User: The target is the nickel uptake substrate-specific transmembrane region from Rosistilla: MRNLITTLRLALCSLPLLVGCGQQQFPGEQPVFPIEGVVTVDGKPVENIQIALHPAGDLNAEKPFYPQGFTDAEGNVKVSTYADGDGAPAGDYRVTFVLKEYNLLSRSFTGPNRLSAQYADSAKTPITLSVGPDQSNDLGKLDFESN
The starting design is a 67-residue minibinder: SEELLEKSIRRNARSRSSSSPVFFFNFVDDGEVYYIQISQIDEDGYVDVIVYDKDGNILEEFRLKIQ

Here is the predicted structure of the unmutated complex.
Amino acid sequence: MRNLITTLRLALCSLPLLVGCGQQQFPGEQPVFPIEGVVTVDGKPVENIQIALHPAGDLNAEKPFYPQGFTDAEGNVKVSTYADGDGAPAGDYRVTFVLKEYNLLSRSFTGPNRLSAQYADSAKTPITLSVGPDQSNDLGKLDFESN
Amino acid sequence: SEELLEKSIRRNARSRSSSSPVFFFNFVDDGEVYYIQISQIDEDGYVDVIVYDKDGNILEEFRLKIQ
Repeated sequence: MRNLITTLRLALCSLPLLVGCGQQQFPGEQPVFPIEGVVTVDGKPVENIQIALHPAGDLNAEKPFYPQGFTDAEGNVKVSTYADGDGAPAGDYRVTFVLKEYNLLSRSFTGPNRLSAQYADSAKTPITLSVGPDQSNDLGKLDFESN
Repeated sequence: SEELLEKSIRRNARSRSSSSPVFFFNFVDDGEVYYIQISQIDEDGYVDVIVYDKDGNILEEFRLKIQ
């Protein structure tokens, strides 16, 4: 037994969902909002800068990682919380940046951080971002000096 | 649940917008937040998975076939 008219209505109502990934949110996920930005080091885009968004009100956190990101080959910021590029929950963040080499033998990021240590420390980083639903959540253009 | 975790991992492993050797994302289950780290999909179609608790302790490490 099938309800052809009901099925057609459901299919038509689902057409916008076919444009996206089609994946439903998991229970307990918070709304997230995309984050933009462009990062350069010594005036050049650098891929795979490690980015983390630390909640500004959490002074006692040796917390696990919150929204995390990387830069692409053009230096564009991509932040993910639950899914690739989905952004971060609304809130105020201190933003850390780390640039380390990836070691294929140890399968880990090793070696010295190529950016100033202040950007790796959530308490000392000068970079902040307020994320919200009805605004552009943009780090802007950030140029770091290596070493 | 393991089913939801694997579904979350497969979704993120297949969304190939980052060239980073590792990719991190959150997974929420029964009100608890877990931190998931996956590798790129290897030649055999697997990713290496690390599951962390909210305090950063490793709970599990395993390989998962994606393709």
How does it sit?

Model: Its first helix lies against target F26 and hydrogen-bonds to the backbone of target Y82 and D84. A loop leads past target F70 into the first strand, which runs along target Q68 and S80 to Y82. All structures and outcomes here are computed, with no experiment behind them. Residues are the binder's unless labelled as the target's, and the template is the best design so far.

User: True or false: S20→D/F24→W strengthens predicted binding.

Model: False; it gets far weaker, with no reliable placement. Loop residue S20 touches target F70 and hydrogen-bonds through its backbone to target N48, while first-strand F24 rests against target Q68 and F70. Charge or bulk may suit this aromatic patch poorly.

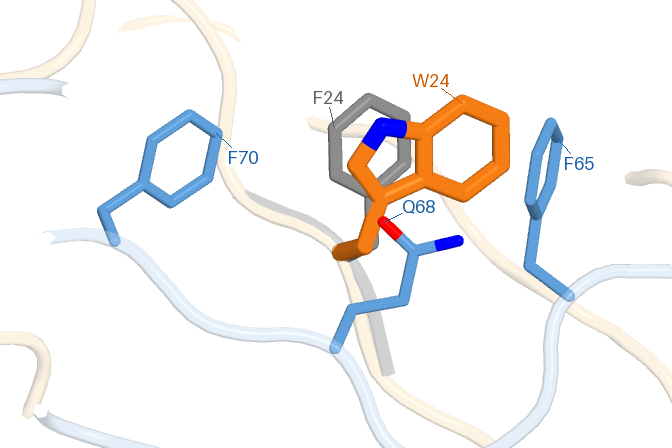
F24→W overlaid on the template's pose near target F65, Q68 and F70, with the old side chain gray, the new orange and the target blue. Each close-up shows one of several predicted models, with close polar atoms joined by dashes; some don't hold up in repeat predictions, and the text doesn't count them.

User: What's the verdict on S20→N/N26→R?

Model: Unfavourable, with far weaker predicted binding and an uncertain pose. First-strand N26 pairs backbones with target T81 and nestles against target Y82. A long arginine may not fit there, though the loop edit could also contribute.

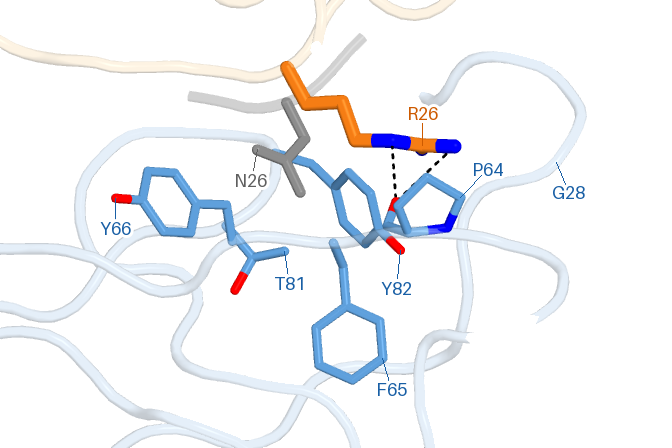
N26→R beside target F65, Y66, T81 and Y82.

User: Does P21→L/F23→W make the modelled association less stable?

Model: Yes. In the loop, P21 touches target Y102 and F109, but leucine keeps only the former. In the first strand, tryptophan keeps F23's contact with target D84 but loses target S80. Both larger side chains seem to fit less well.

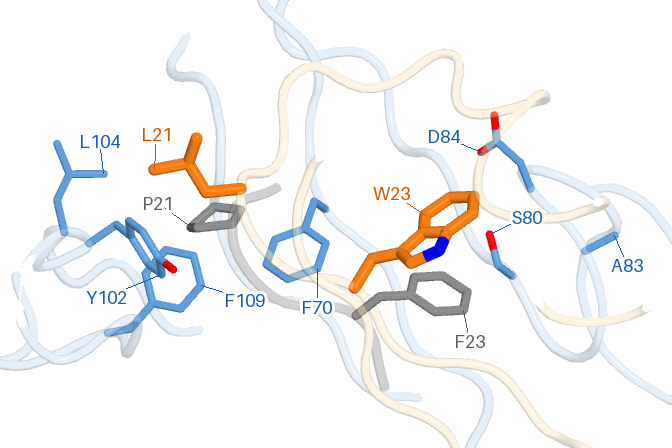
P21→L/F23→W near target S80, D84, Y102 and F109.

User: Is F23→D/F25→M/D48→R expected to keep, gain or lose binding?

Model: Likely to lose it heavily, with no dependable pose. Aspartate would face acidic target D84, methionine removes a first-strand ring lying against target Y82, and third-strand D48's salt bridge to target R107 becomes a pairing of like charges. Any of these could hurt.

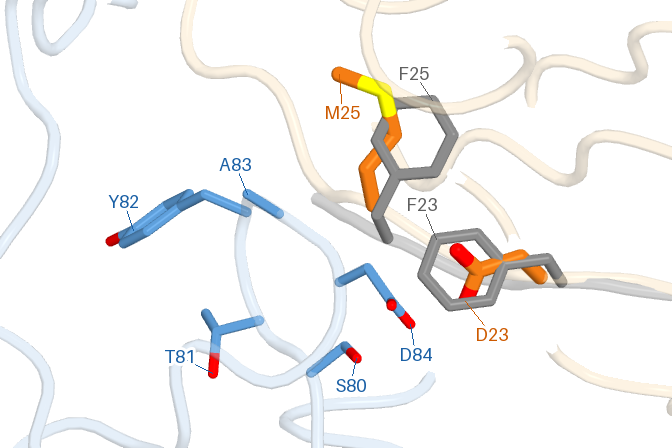
F23→D/F25→M overlaid on the template's pose near target S80, Y82 and D84.

User: True or false: F24→A/Y35→W strengthens predicted binding.

Model: False; it is essentially unchanged. Alanine gives up target F70, second-strand residue 35 leaves target F65, and both merely graze target Q68. The binder shifts and gains contacts, including a hydrogen bond from N26 to target Y66's backbone, which may compensate.

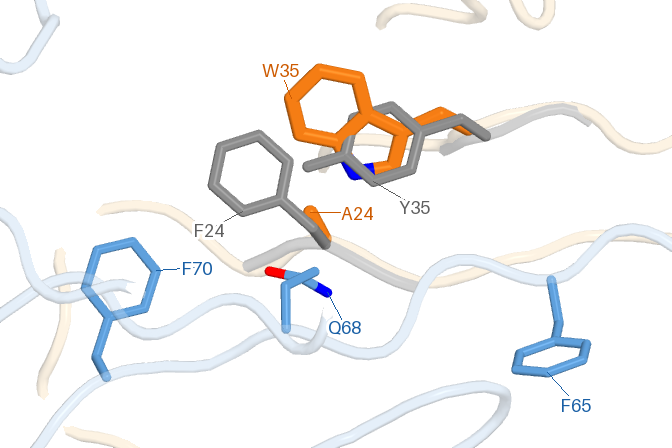
F24→A/Y35→W near target F65, Q68 and F70.

User: What's the verdict on S20→P/F23→L?

Model: Favourable: predicted binding improves, making this the template. Proline loses the hydrogen bond to target N48 but stays against target F70, perhaps stiffening the loop. Leucine retains target D84. Elsewhere, R16 reaches target D84, and N26 gains target F65 and a hydrogen bond to target Y66's backbone. Neither edit can be credited alone.

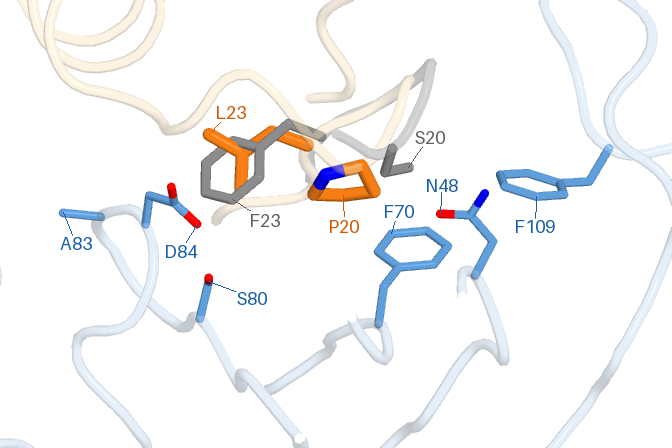
S20→P/F23→L near target N48, F70, S80 and D84.

User: Does N12→P/P21→E make the modelled association less stable?

Model: Yes, far less, and the pose is unresolved. Helix residue N12 hydrogen-bonds to the backbone of target Y82 and D84; proline cannot donate those bonds and may distort the helix. Glutamate brings charge beside the rings of target Y102 and F109.

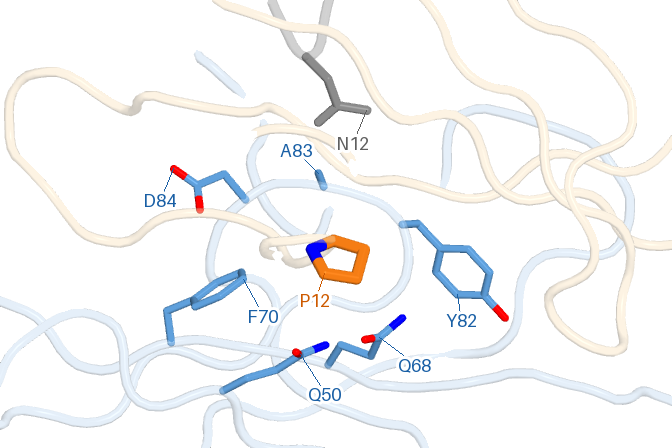
N12→P overlaid on the template's pose near target Y82, A83 and D84.

User: Is R11→E/N26→V expected to keep, gain or lose binding?

Model: Likely to lose much of it, with no trustworthy placement. Helix residue R11, which hydrogen-bonds to target Q25, has its charge reversed. Valine lacks the amide that probably helps N26 grip the backbone of target Y66 and T81.

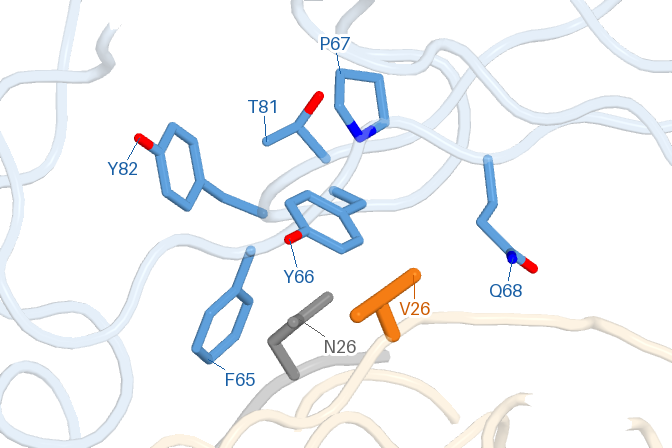
N26→V near target F65, Y66, T81 and Y82.

User: True or false: N12→V/P21→V strengthens predicted binding.

Model: False; it falls sharply, leaving the pose in doubt. Valine's side chain cannot replace N12's hydrogen bonds to the target backbone, and position 21 loses the ring that may shape the loop against target Y102 and F109.

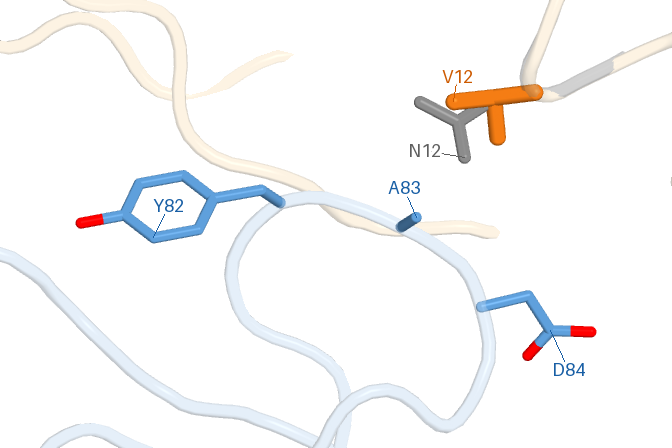
N12→V overlaid on the template's pose near target Y82, A83 and D84.

User: What's the verdict on Y52→R/K54→S?

Model: Favourable: predicted binding improves, and both edits join the template. Third-strand residue 52 has no lasting target contact before or after, and loop residue 54 only begins to brush target K63. Removing a positive charge near that lysine might help, but the contacts don't explain the gain.

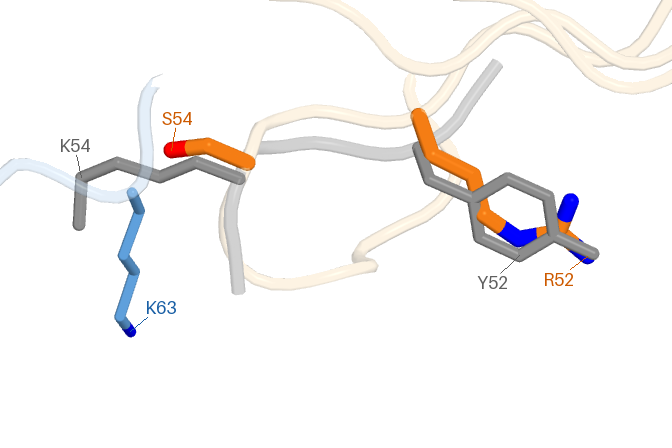
Y52→R/K54→S with target K63.

User: Does L4→A/P20→I make the modelled association less stable?

Model: Yes, far less. Helix residue 4 skims target F26 either way, and isoleucine touches target F70 as proline does. The contacts offer little explanation; loop shape or helix stability may suffer.

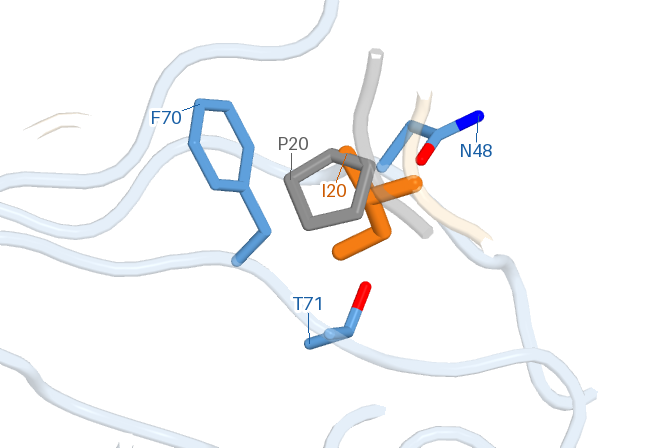
P20→I near target N48, F70 and T71.

User: Is F24→G/N26→V/D55→Q expected to keep, gain or lose binding?

Model: Likely to lose it badly, with no settled pose. Glycine removes the ring against target Q68 and F70 and may loosen the strand, while loop residue D55 has no regular contact to lose. N26→V recurs in a much weaker design, casting suspicion on losing that amide.

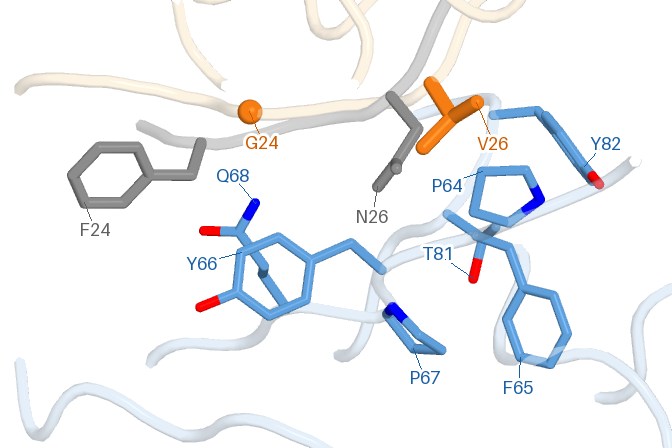
F24→G/N26→V near target Y66, Q68, T81 and Y82.

User: True or false: S15→K/F24→L strengthens predicted binding.

Model: False; it stays about level. Helix residue 15 loses its faint touch on target D84, while leucine still covers target Q68 and F70, suggesting a ring is unnecessary. R11 and N12 gain target A83 as R16 and S17 release target D84.

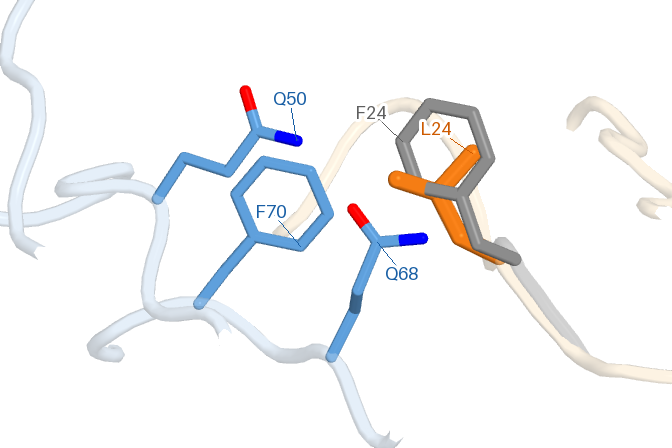
F24→L near target Q50, Q68 and F70.

User: What's the verdict on N12→F/P20→L/P21→W?

Model: Unfavourable, with far weaker predicted binding. Phenylalanine spreads along target S80 to D84 but forfeits N12's hydrogen bonds. Leucine touches target E47 and F70, tryptophan abandons target Y102 and F109, and the binder shifts. Added bulk apparently cannot replace the hydrogen bonds and prolines.

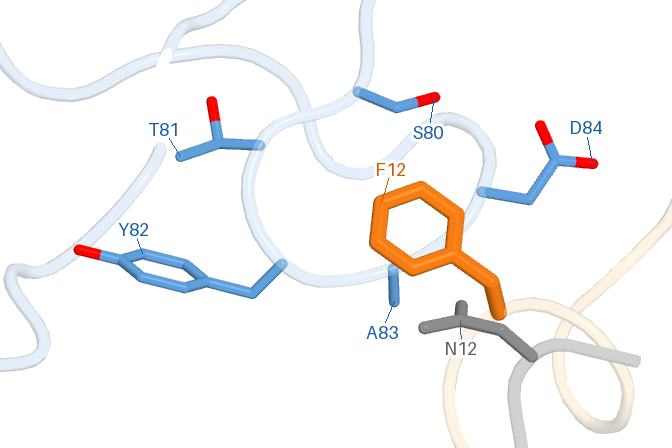
N12→F beside target S80, T81, Y82, A83 and D84.

User: Does Y35→L/S54→Q/E60→K make the modelled association less stable?

Model: No, it becomes more stable, and this is now the template. Residue 35 keeps the contact it has by now with target Y66, which V33 also reaches. The longer glutamine lies against target P64 and Y66 and hydrogen-bonds to the latter. Fourth-strand residue 60 stays off the interface. Better enclosure of target Y66 plausibly explains the gain.

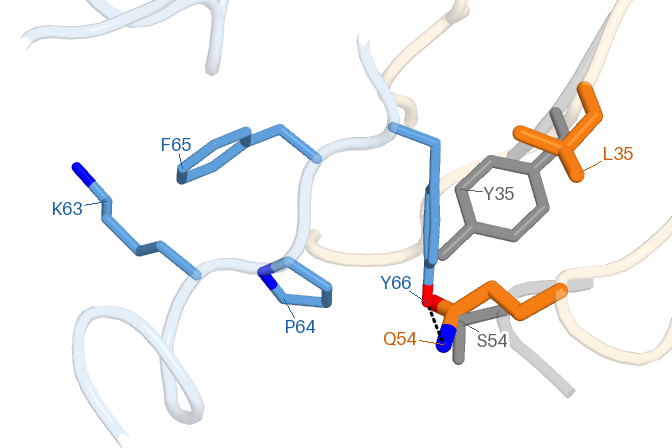
Y35→L/S54→Q near target K63, P64, F65 and Y66.

User: Is V28→I/L35→K expected to keep, gain or lose binding?

Model: Likely to keep it. First-strand residue 28 holds target G28 and adds target Y82, while lysine still meets target Y66, presumably through its hydrocarbon stem. Hydrogen bonds gained by S17 and S19 may offset one that N26 loses to target T81.

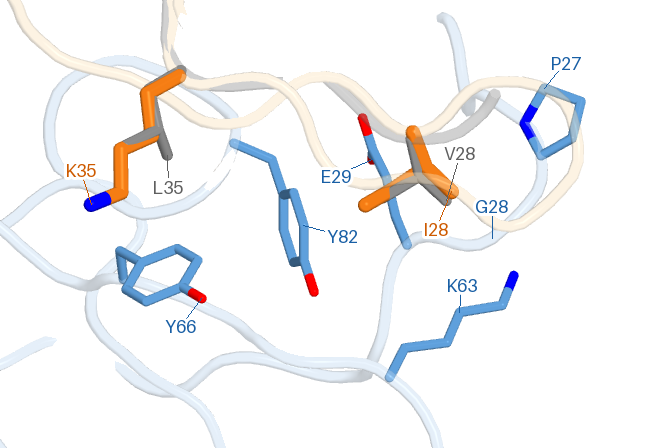
V28→I/L35→K near target G28, Y66 and Y82.

User: True or false: V33→A/E61→Q strengthens predicted binding.

Model: False; it gets weaker. In the second strand, the shorter alanine keeps target P64 but loses target Y66. In the fourth, neutral glutamine drops E61's salt bridge to target R107. Either loss could be responsible.

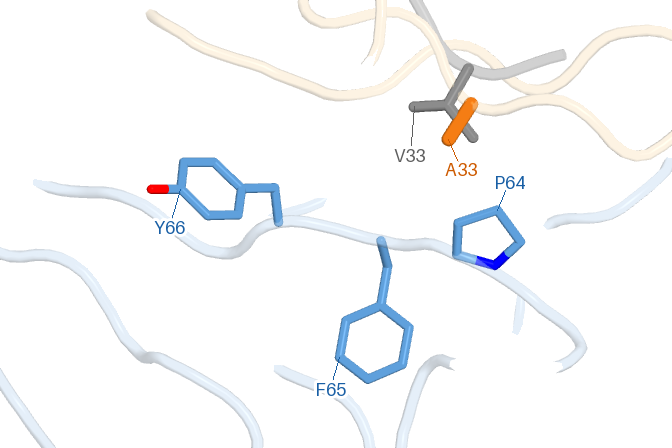
V33→A near target P64, F65 and Y66.

User: What's the verdict on R11→Y/V28→M/D48→Y?

Model: Neutral; predicted binding is about the same. R11's backbone-directed hydrogen bonds to target Q24 and Y82, contact with target F26 and salt bridge to target E29 give way to tyrosine hydrogen-bonding with target Q25. Methionine adds target Y82, and Y48 leans on target R107, which D48 by now hardly reaches. These exchanges may balance.

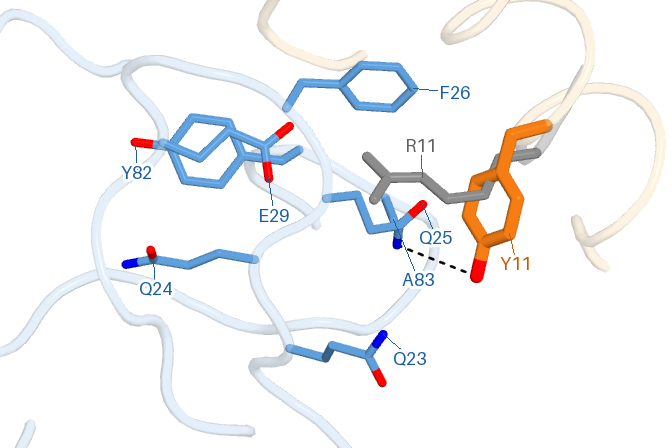
R11→Y near target Q24, Q25, F26, E29 and Y82.

User: Which design is best overall, and what does this target want?

Model: The best carries S20→P/F23→L/Y35→L/Y52→R/K54→Q/E60→K, with a confident modelled interface and far better predicted binding than the start: SEELLEKSIRRNARSRSSSPPVLFFNFVDDGEVYLIQISQIDEDGYVDVIVRDQDGNILKEFRLKIQ

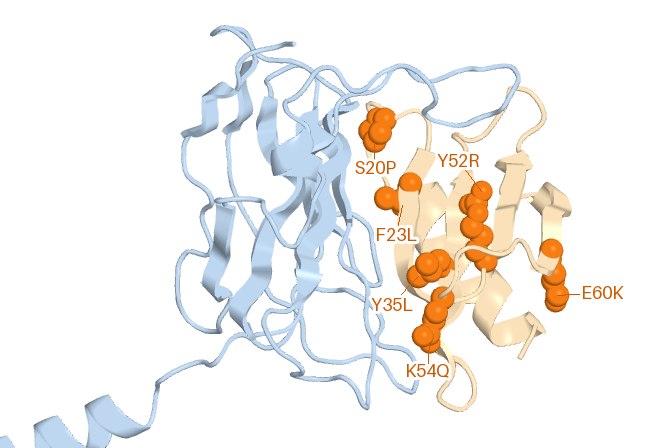
The final complex, with the target pale blue, the binder pale orange and side chains that differ from the start as orange spheres.

Because the edits come in groups, each position's role is an inference. The predictions favor asparagines at 12 and 26, hydrogen-bonding to the backbone of target Y82 and D84, and of target Y66 and T81, respectively. They favor prolines at 20 and 21 against target F70 and Y102, leucine at 23, and phenylalanine at 25 against target Y82. Around target Y66, they favor valine at 33, a hydrocarbon surface at 35 and glutamine at 54, with an acidic residue at 61 facing target R107.

Position 24 tolerates leucine or alanine, and 11 and 28 also allow some variety. The predictions argue against replacing either asparagine or proline, placing tryptophan or aspartate at 23, using tryptophan or glycine at 24, or shrinking 33 while neutralising 61.